# Fitting a nanobody to the surface of NMB0361

The surface this nanobody covers on NMB0361, a UPF0213 family protein from Pseudomonadota, is built from helices, short strands and neighboring loops. The helices present leucine and alanine among longer polar side chains, while glycines leave one stretch of strand backbone open to contact.

The target sequence: MNASNWSVYLILCENSAFYCGISPNPQQRLAAHTTGKGAKYTRVFKPVAMRIVAGGMDKGTALRQEIAVKKLTAAQKRQLWEQAEKMPSET

The starting nanobody: QWQLVESGGGLVQAGGSLRLSCTASGFTVSSYLMGWYRQTAGNEREWVAFIYAAGVIIYADSVKGRFTISRDNAKNTVYLQMNSLKPEDTAVYYCAADDARLGLASWGQGTPVTVSS

Structure prediction before any mutation:
């Protein structure tokens, strides 16, 4: 279903940079990134962790958010990262 | 539970200004992503502005430089100051709150804004 359950996420990569993406299923998307099937960027710089920075939106809004978040500075992405809750399975 | 009440909409001439307010109850606005959306007849809701709990603010390109989102934590209220209004800004404006942990958004009832040419 195309419900309003899309998330905007950040991935902390091994090079200390952040990758921004969207997904209706962030756990499945993280698996794709860690197995090299996610995105060009995360195939080069391996993911260390993922946090959801926004949820509960339709896909169109999530896409626009992704564009806006990608334009943020590294410091601003870190602010979003620090305020975001860890994934439920993260310890 | 979570309630959001928008106010401040109305009729304004092009080039004018309005300030929308969104008062929250059931949660603290500074703990969540707060934002504004708008919707014209026959179209999907369109994101306007977000303010993240940490204070990071982002705007849609169509309103950047003209609209300002802010919050007053003492009043548990989020504002949208809309300046240099254009007829294209005519819409029903909705306040939204996003609980990223649950993946859900809560919406207000909307406040209509009409910008006449």
């Amino acid at each position: 279903m195309n419900a309003s359950n899309w998330s905007v996420y950040l991935i902390l990569c091994e090079n200390s940079a952040f990758y921004c993406g969207i997904s209706p299923n962030p756990q499945q998307r993280l698996a794709a990134h860690t197995t090299g099937k996610g995105a060009k960027y995360t195939r080069v710089f391996k993911p260390v962790a993922m946090r959801i920075v926004a949820g509960g939106m339709d896909k169109g809004t999530a896409l626009r958010q992704e564009i806006a978040v990608k334009k943020l500075t590294a410091a601003q992405k870190r602010q979003l990262w620090e305020q975001a809750e860890k994934m439920p399975s993260e310890t | 539970q979570w309630q959001l009440v928008e106010s401040g909409g109305g009729l304004v001439q092009a080039g004018g200004s309005l300030r929308l307010s969104c008062t929250a109850s059931g949660f603290t606005v500074s703990s969540y992503l707060m934002g504004w959306y708008r919707q014209t007849a026959g179209n999907e809701r369109e994101w306007v502005a977000f303010i993240y709990a940490a204070g990071v603010i982002i705007y849609a390109d169509s309103v950047k430089g003209r609209f300002t989102i802010s919050r007053d934590n003492a009043k548990n209220t989020v504002y949208l100051q809309m300046n240099s209004l254009k007829p294209e800004d005519t819409a029903v404006y909705y306040c939204a709150a996003d609980d990223a942990r649950l993946g859900l958004a809560s919406w207000g009832q909307g406040t209509p804004v009409t910008v006449s040419s």

Residues are numbered sequentially along each chain, without an antibody numbering scheme. Every structure and every effect on binding here is computed rather than measured.

At the start, the binder's CDR2 loop lies across the target's helices, touching Q65, L72, L80 and Q83, with framework residue W47 alongside. CDR3 meets target A54, G55 and G56 and reaches E85. Each variant is built on the best design so far, called the parent, and compared with it.

## The edges of CDR2 and CDR3

Introducing A53K into the binder raises its predicted affinity for the target. The original CDR2 alanine hydrogen bonds to target Q83 through its own backbone. Lysine lies against Q83 and forms a hydrogen bond to that residue's backbone. The gain plausibly comes from reach, since lysine offers a long hydrocarbon stem for packing as well as a polar tip. This variant becomes the parent.

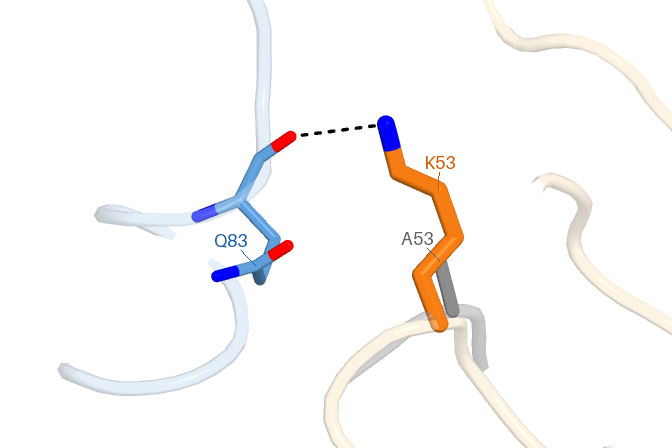
A53K beside target Q83, with the old side chain in gray, the new one in orange and the target in blue. Dashes in these pictures mark polar contacts in a single prediction; some don't hold up in repeat predictions, and the text doesn't count them.

Next comes G103N in CDR3, and the resulting binder is predicted to hold the target about as tightly as the parent does. The glycine only grazes target G55 and G56. Asparagine rests against N5 and hydrogen bonds to the backbones of N5 and G56. These bonds bring no clear benefit here, perhaps because polar groups must give up water to make them. The parent stays.

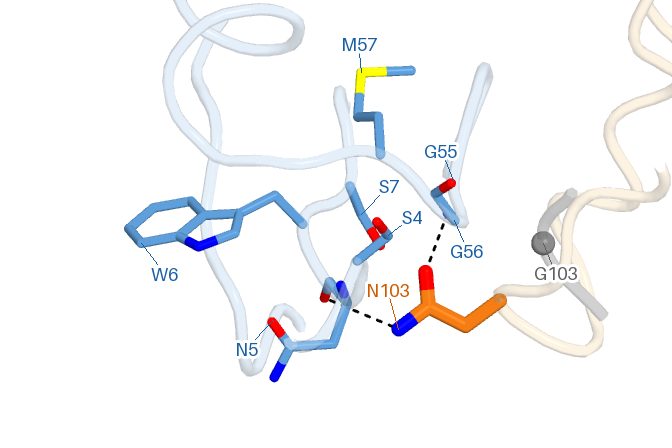
G103N with target S4 through S7 and G55 through M57.

Relative to the parent, Y59F is expected to bind about the same. This CDR2 tyrosine makes only glancing contact with target A68, and phenylalanine, the same ring without the hydroxyl, has no consistent partner. The hydroxyl seems to contribute little, and the substitution is not kept.

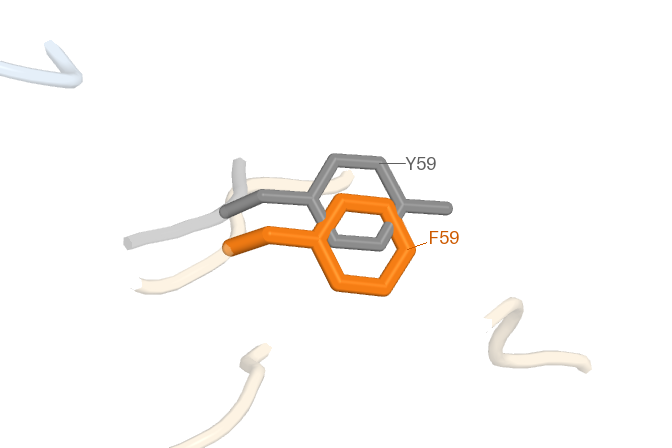
Y59F, with no target residue close enough to be drawn.

## The helical face and the adjoining strand

For the binder carrying V56Y and I57L in CDR2 and A100R in CDR3, predicted association is strongly disfavored relative to the parent. In the parent, V56 nestles among target L72, Q76, Q79 and L80, I57 brushes L72, and A100 sits against target I52. The variant cannot be placed reliably, so its contacts are unknown. Tyrosine and arginine could both crowd places occupied by small side chains, but no single substitution can be blamed. All three are dropped.

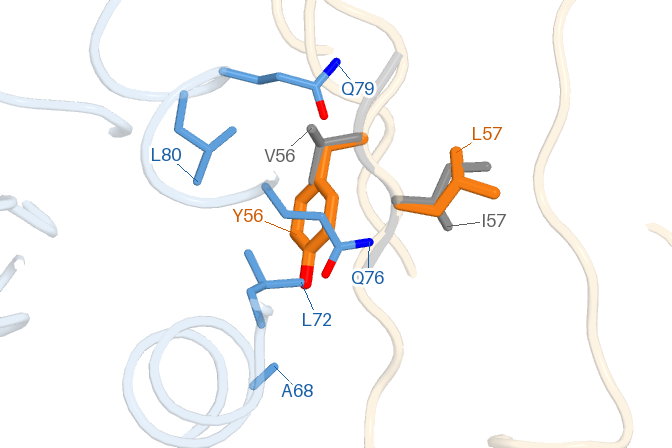
V56Y and I57L laid onto the parent's pose, near target A68, L72, Q76, Q79 and L80.

Introducing L33R, I58M and L104D, one in each CDR, sharply lowers predicted affinity. The parent's L33 rests on target A54, its I58 covers A68 and L72, and its L104 skims G55 and G56. No dependable arrangement emerges for the variant. Putting a charge against the nonpolar target A54 may be costly, though that effect cannot be separated from the other two. The parent is unchanged.

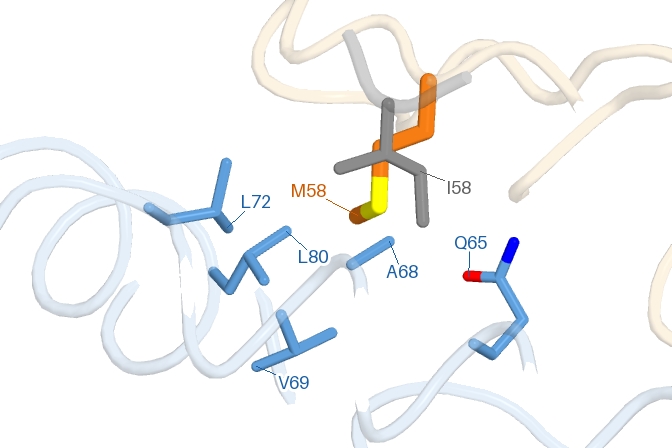
I58M with target Q65, A68, V69, L72 and L80.

With Y52K under evaluation, the result is a looser predicted binder than the parent. The CDR2 tyrosine lies against target V53 and L80, a hydrophobic pair well suited to an aromatic ring. With lysine, the nanobody adopts a different pose, in which K52 forms a salt bridge with target E14. The ring may help seat the loop, and a new charge pair elsewhere apparently does not make up for it. Y52 stays.

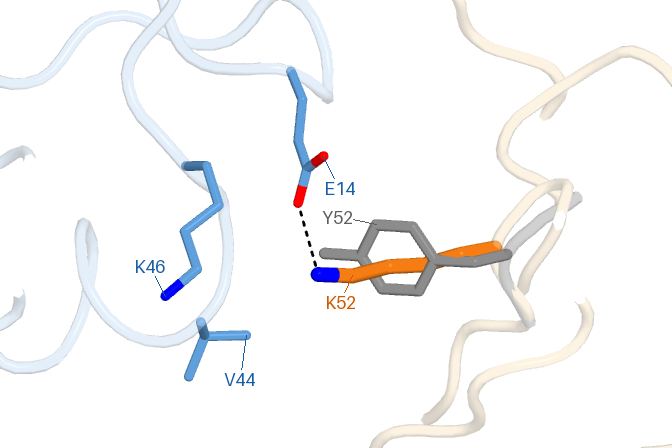
Y52K with target E14, V44 and K46, showing the parent laid onto the variant's pose.

## CDR3 along the strands and loops

Relative to the parent, R101I is predicted to bind worse. The binder's arginine both lies against target E85 and forms a salt bridge with it. Isoleucine preserves the packing but offers nothing to the carboxylate, which suggests that E85 prefers a charged or polar neighbor. Arginine is retained.

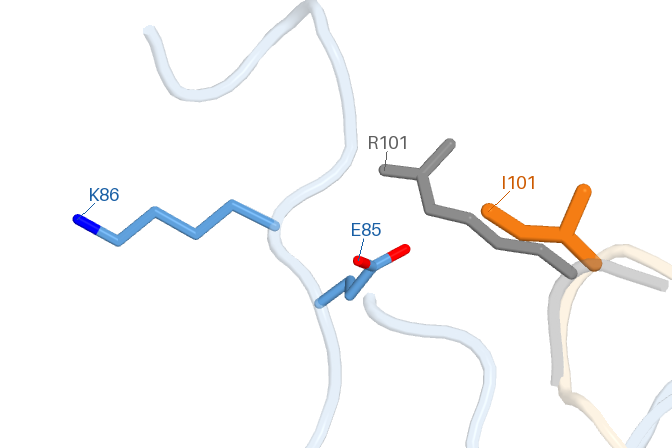
R101I near target E85 and K86.

For the binder carrying D99L, modelled association is less favorable than for the parent. The aspartate hardly meets target G55, and leucine finds no lasting contact. Elsewhere, binder V56 loses its packing against target Q76, and binder A100 loses target I52. The local contacts do not explain the decline, although an effect on the shape of CDR3 is possible. The substitution is set aside.

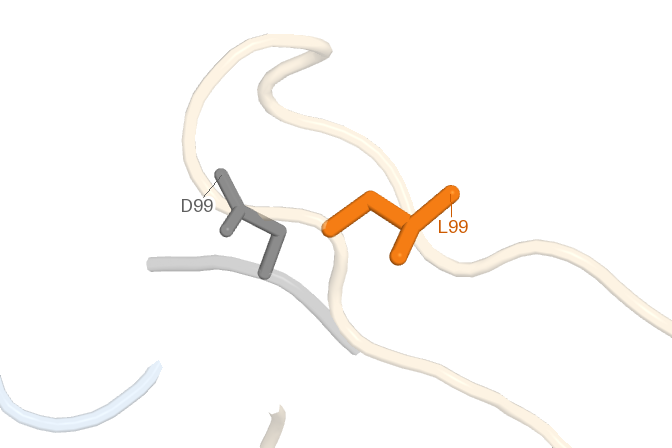
D99L, with no target residue near enough to appear.

Introducing L102R, G103N and L104R together raises predicted affinity. Position 102 has no stable target contact before or after, and position 104 goes from grazing target G55 and G56 to grazing only G56. N103 replaces glycine's faint contacts with packing against target N5 and hydrogen bonds to S7 and the backbones of N5 and G56. Binder D98 also gains packing on target A54, while V56 and A100 lose theirs on target Q76 and I52.

Asparagine makes the most visible new contacts, but G103N alone gives no clear gain on the same parent, so the credit belongs to the combination. All three substitutions are carried forward.

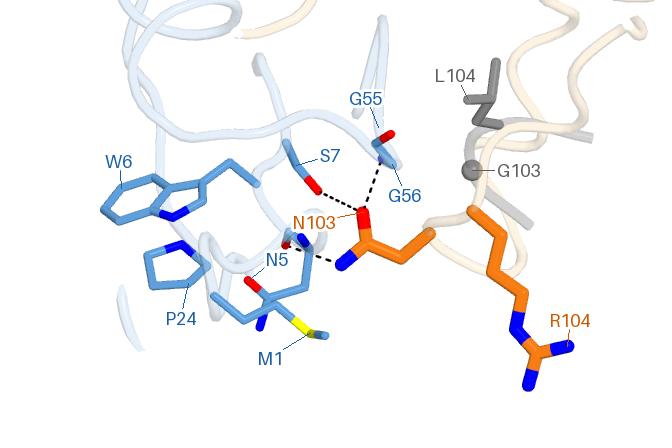
G103N and L104R with target residues including N5, S7, G55 and G56.

The next substitution is D98Y, and it yields a looser predicted binder than the new parent. Aspartate sits against target A54 and G55 and hydrogen bonds to the G55 backbone. Tyrosine keeps the packing without the bond, while binder A100 and N103 lose their packing on target A54 and N5, respectively. Those losses suggest that the large, rigid ring nudges the rest of the loop out of place. It is not adopted.

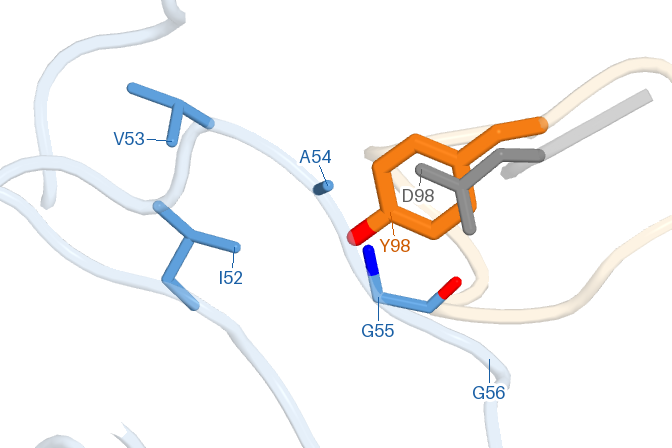
D98Y beside the target strand from I52 to G56.

Relative to the parent, N103S is expected to bind more weakly. Asparagine's hydrogen bonds to target N5, S7 and G56 give way to faint contacts in the same area, and binder D98 no longer packs against target A54. Serine is also polar, but is probably too short to bridge these two stretches of the target. N103 appears to matter in this version of the loop, and it stays.

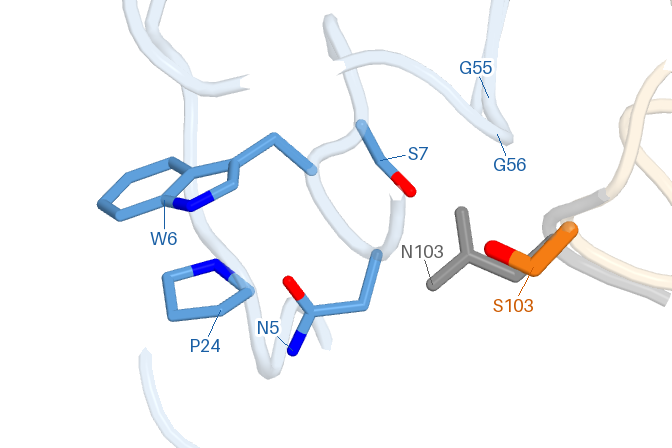
N103S among target N5, W6, S7, P24, G55 and G56.

## CDR1 and CDR2 around target V53 and A54

For the binder carrying L33V, computed association is far less favorable than for the parent. The CDR1 leucine packs against target A54, whereas valine only brushes V53. Both side chains are hydrophobic, but valine is shorter and branches closer to the backbone, so it probably cannot fill the same space. Even a conservative substitution can be expensive when a contact depends on length. L33 is kept.

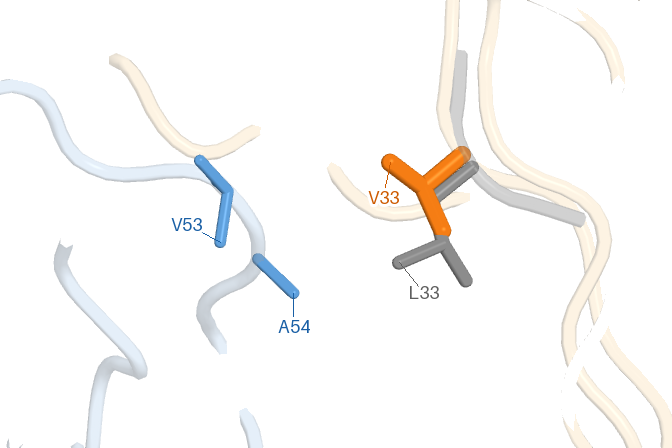
L33V next to target V53 and A54.

Introducing Y52L, K53Y and D98M greatly lowers predicted affinity. Each replaced residue supplies both packing and a hydrogen bond in the parent. Y52 touches target V53 and L80 and bonds to Q65, K53 engages Q83, and D98 meets target A54 and G55. The variant has no trustworthy pose from which to read new contacts. Disturbing several attachment points at once may be too much, but the result says little about any one substitution. None is carried forward.

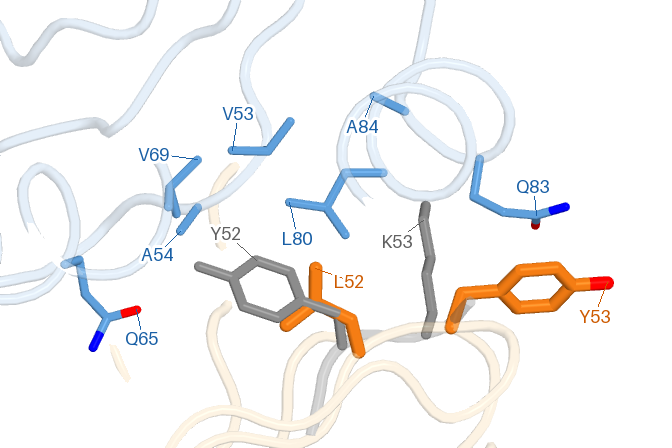
Y52L and K53Y laid onto the parent's pose, with target residues including V53, Q65, L80 and Q83.

## CDR3 facing target E85 and the glycine pair

When R101K is evaluated, the resulting binder is predicted to be about as tight as the parent. In this parent, the arginine makes only slight contact with target E85, while lysine forms a salt bridge with it. Either positive side chain seems acceptable, and the better-defined bridge brings no clear advantage. The parent keeps R101.

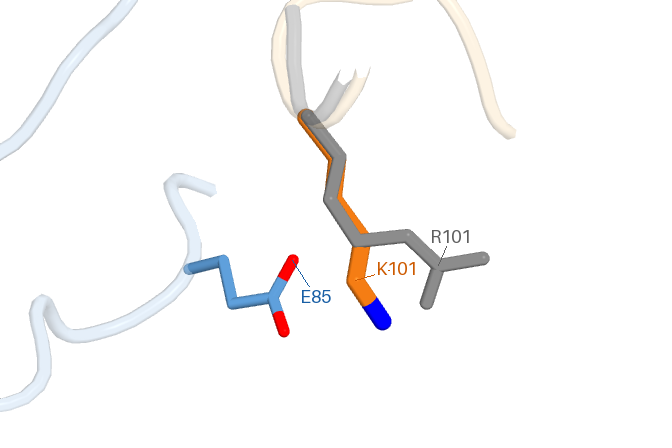
R101K beside target E85.

Relative to the parent, D98L is predicted to bind better. Leucine gives up aspartate's packing on target A54 and G55 and its hydrogen bond to G55, settling farther along the strand on G56 and M57. CDR2 adjusts too: F50 trades target M57 for T61, K53 gains a salt bridge with target E85, and I58 loses its packing on L72.

Leucine may succeed where tyrosine does not because it offers nonpolar surface in a more compact shape, and it also avoids the cost of partly burying a charge. The hydrogen bond appears dispensable. This variant becomes the parent.

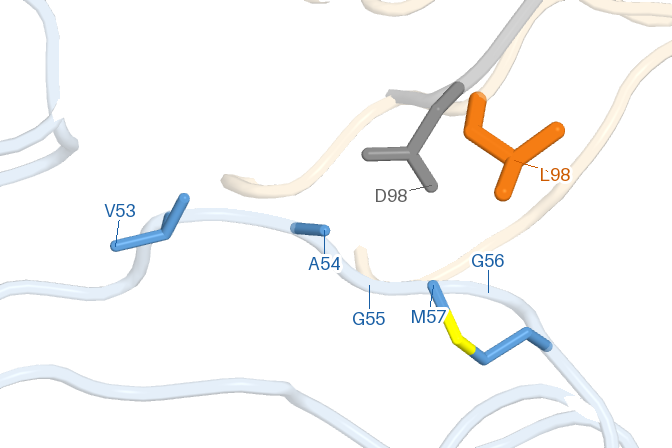
D98L along the target strand from V53 to M57.

For the binder carrying R101H, predicted association is on par with the parent. Arginine now rests against target E85, and histidine hydrogen bonds to it instead. Binder Y52 and I58 gain packing on target A54 and L72, while K53 loses its salt bridge to E85. These changes may offset one another, and the result fits a preference for polar side chains at position 101. The parent is retained.

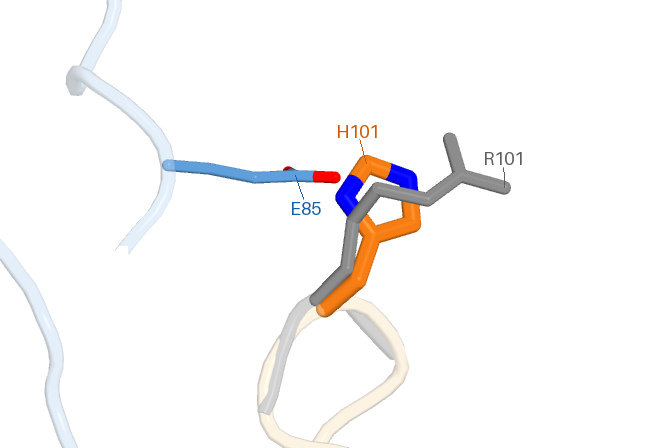
R101H next to target E85.

## The base of CDR2 and the flank of CDR3

Introducing F50M lowers the binder's modelled affinity. Phenylalanine spans target T61 and Q65, a helical turn apart, while methionine reaches only Q65. Binder I58 regains target L72, and the salt bridge to target E85 passes from K53 to R101. A broad ring probably covers this part of the helix better than a slender, flexible chain does. F50 stays.

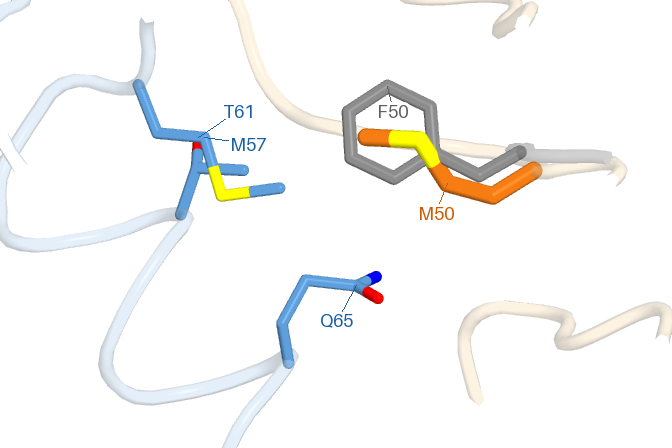
F50M with target M57, T61 and Q65.

Testing N103Y gives a looser predicted binder than the parent. Asparagine lies against target N5 and bonds to the backbones of N5 and G56, whereas tyrosine rests on P26. Binder A100 loses target A54, although Y52 picks it up and R101 gains a salt bridge with E85. Taken with the serine variant, this suggests that the site needs an amide of about asparagine's reach. N103 is kept.

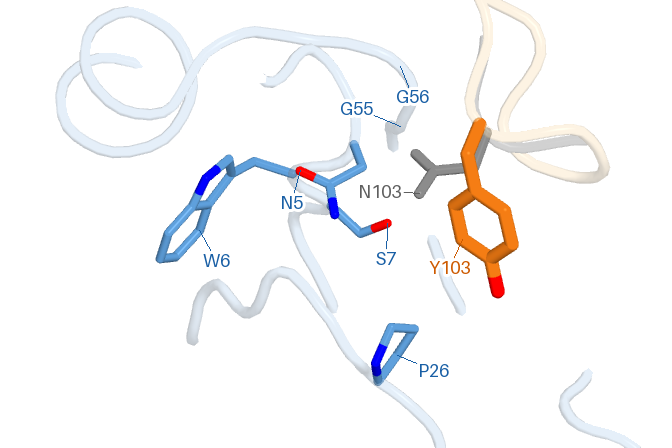
N103Y among target N5, W6, S7, P26, G55 and G56.

Relative to the parent, R104K is expected to bind about equally well. Both side chains are positive, and both only skim target G56, so the substitution changes little that the target encounters. R104 remains.

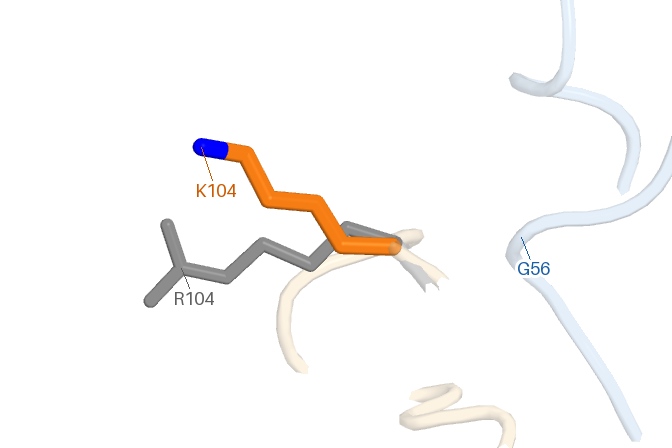
R104K near target G56.

## What the target wants from a binder

The best design overall carries A53K, D98L, L102R, G103N and L104R. It is predicted to bind far better than the starting nanobody, and its interface is modelled with confidence.

Its sequence: QWQLVESGGGLVQAGGSLRLSCTASGFTVSSYLMGWYRQTAGNEREWVAFIYKAGVIIYADSVKGRFTISRDNAKNTVYLQMNSLKPEDTAVYYCAALDARRNRASWGQGTPVTVSS

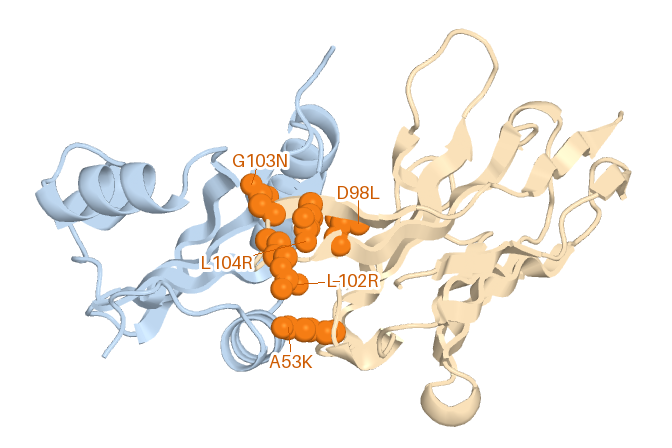
The whole final complex, with the target in pale blue, the binder in pale orange and the side chains that differ from the start as orange spheres.

On the target's helices, the predictions favor aromatic and compact hydrophobic side chains. Binder W47 and F50 cover target T61 and Q65, Y52 packs against L80 and bonds to Q65, and binder A54, V56 and I58 extend the coverage over target A68, L72, Q79 and Q83. Single substitutions support keeping the rings at positions 50 and 52, while the case for the others rests mainly on their contacts. At position 53, lysine is favored over alanine and reaches target Q83 and E85.

Along the strands, the predictions favor a close match in size: leucine at binder position 33 against target A54, leucine at 98 against G56 and M57, and asparagine at 103 linking the backbones of N5 and G56. That asparagine's benefit appears in a loop that also carries arginine at 102 and arginine or lysine at 104. Opposite target E85, position 101 accepts arginine, lysine or histidine.

The predictions argue against shortening binder L33, putting lysine at 52, placing tyrosine at 98 or 103, shrinking N103 to serine, or using a branched hydrophobic residue at 99 or 101. They also discourage judging a substitution by one hydrogen bond or salt bridge, and favor side chains whose length and shape suit the surface they face.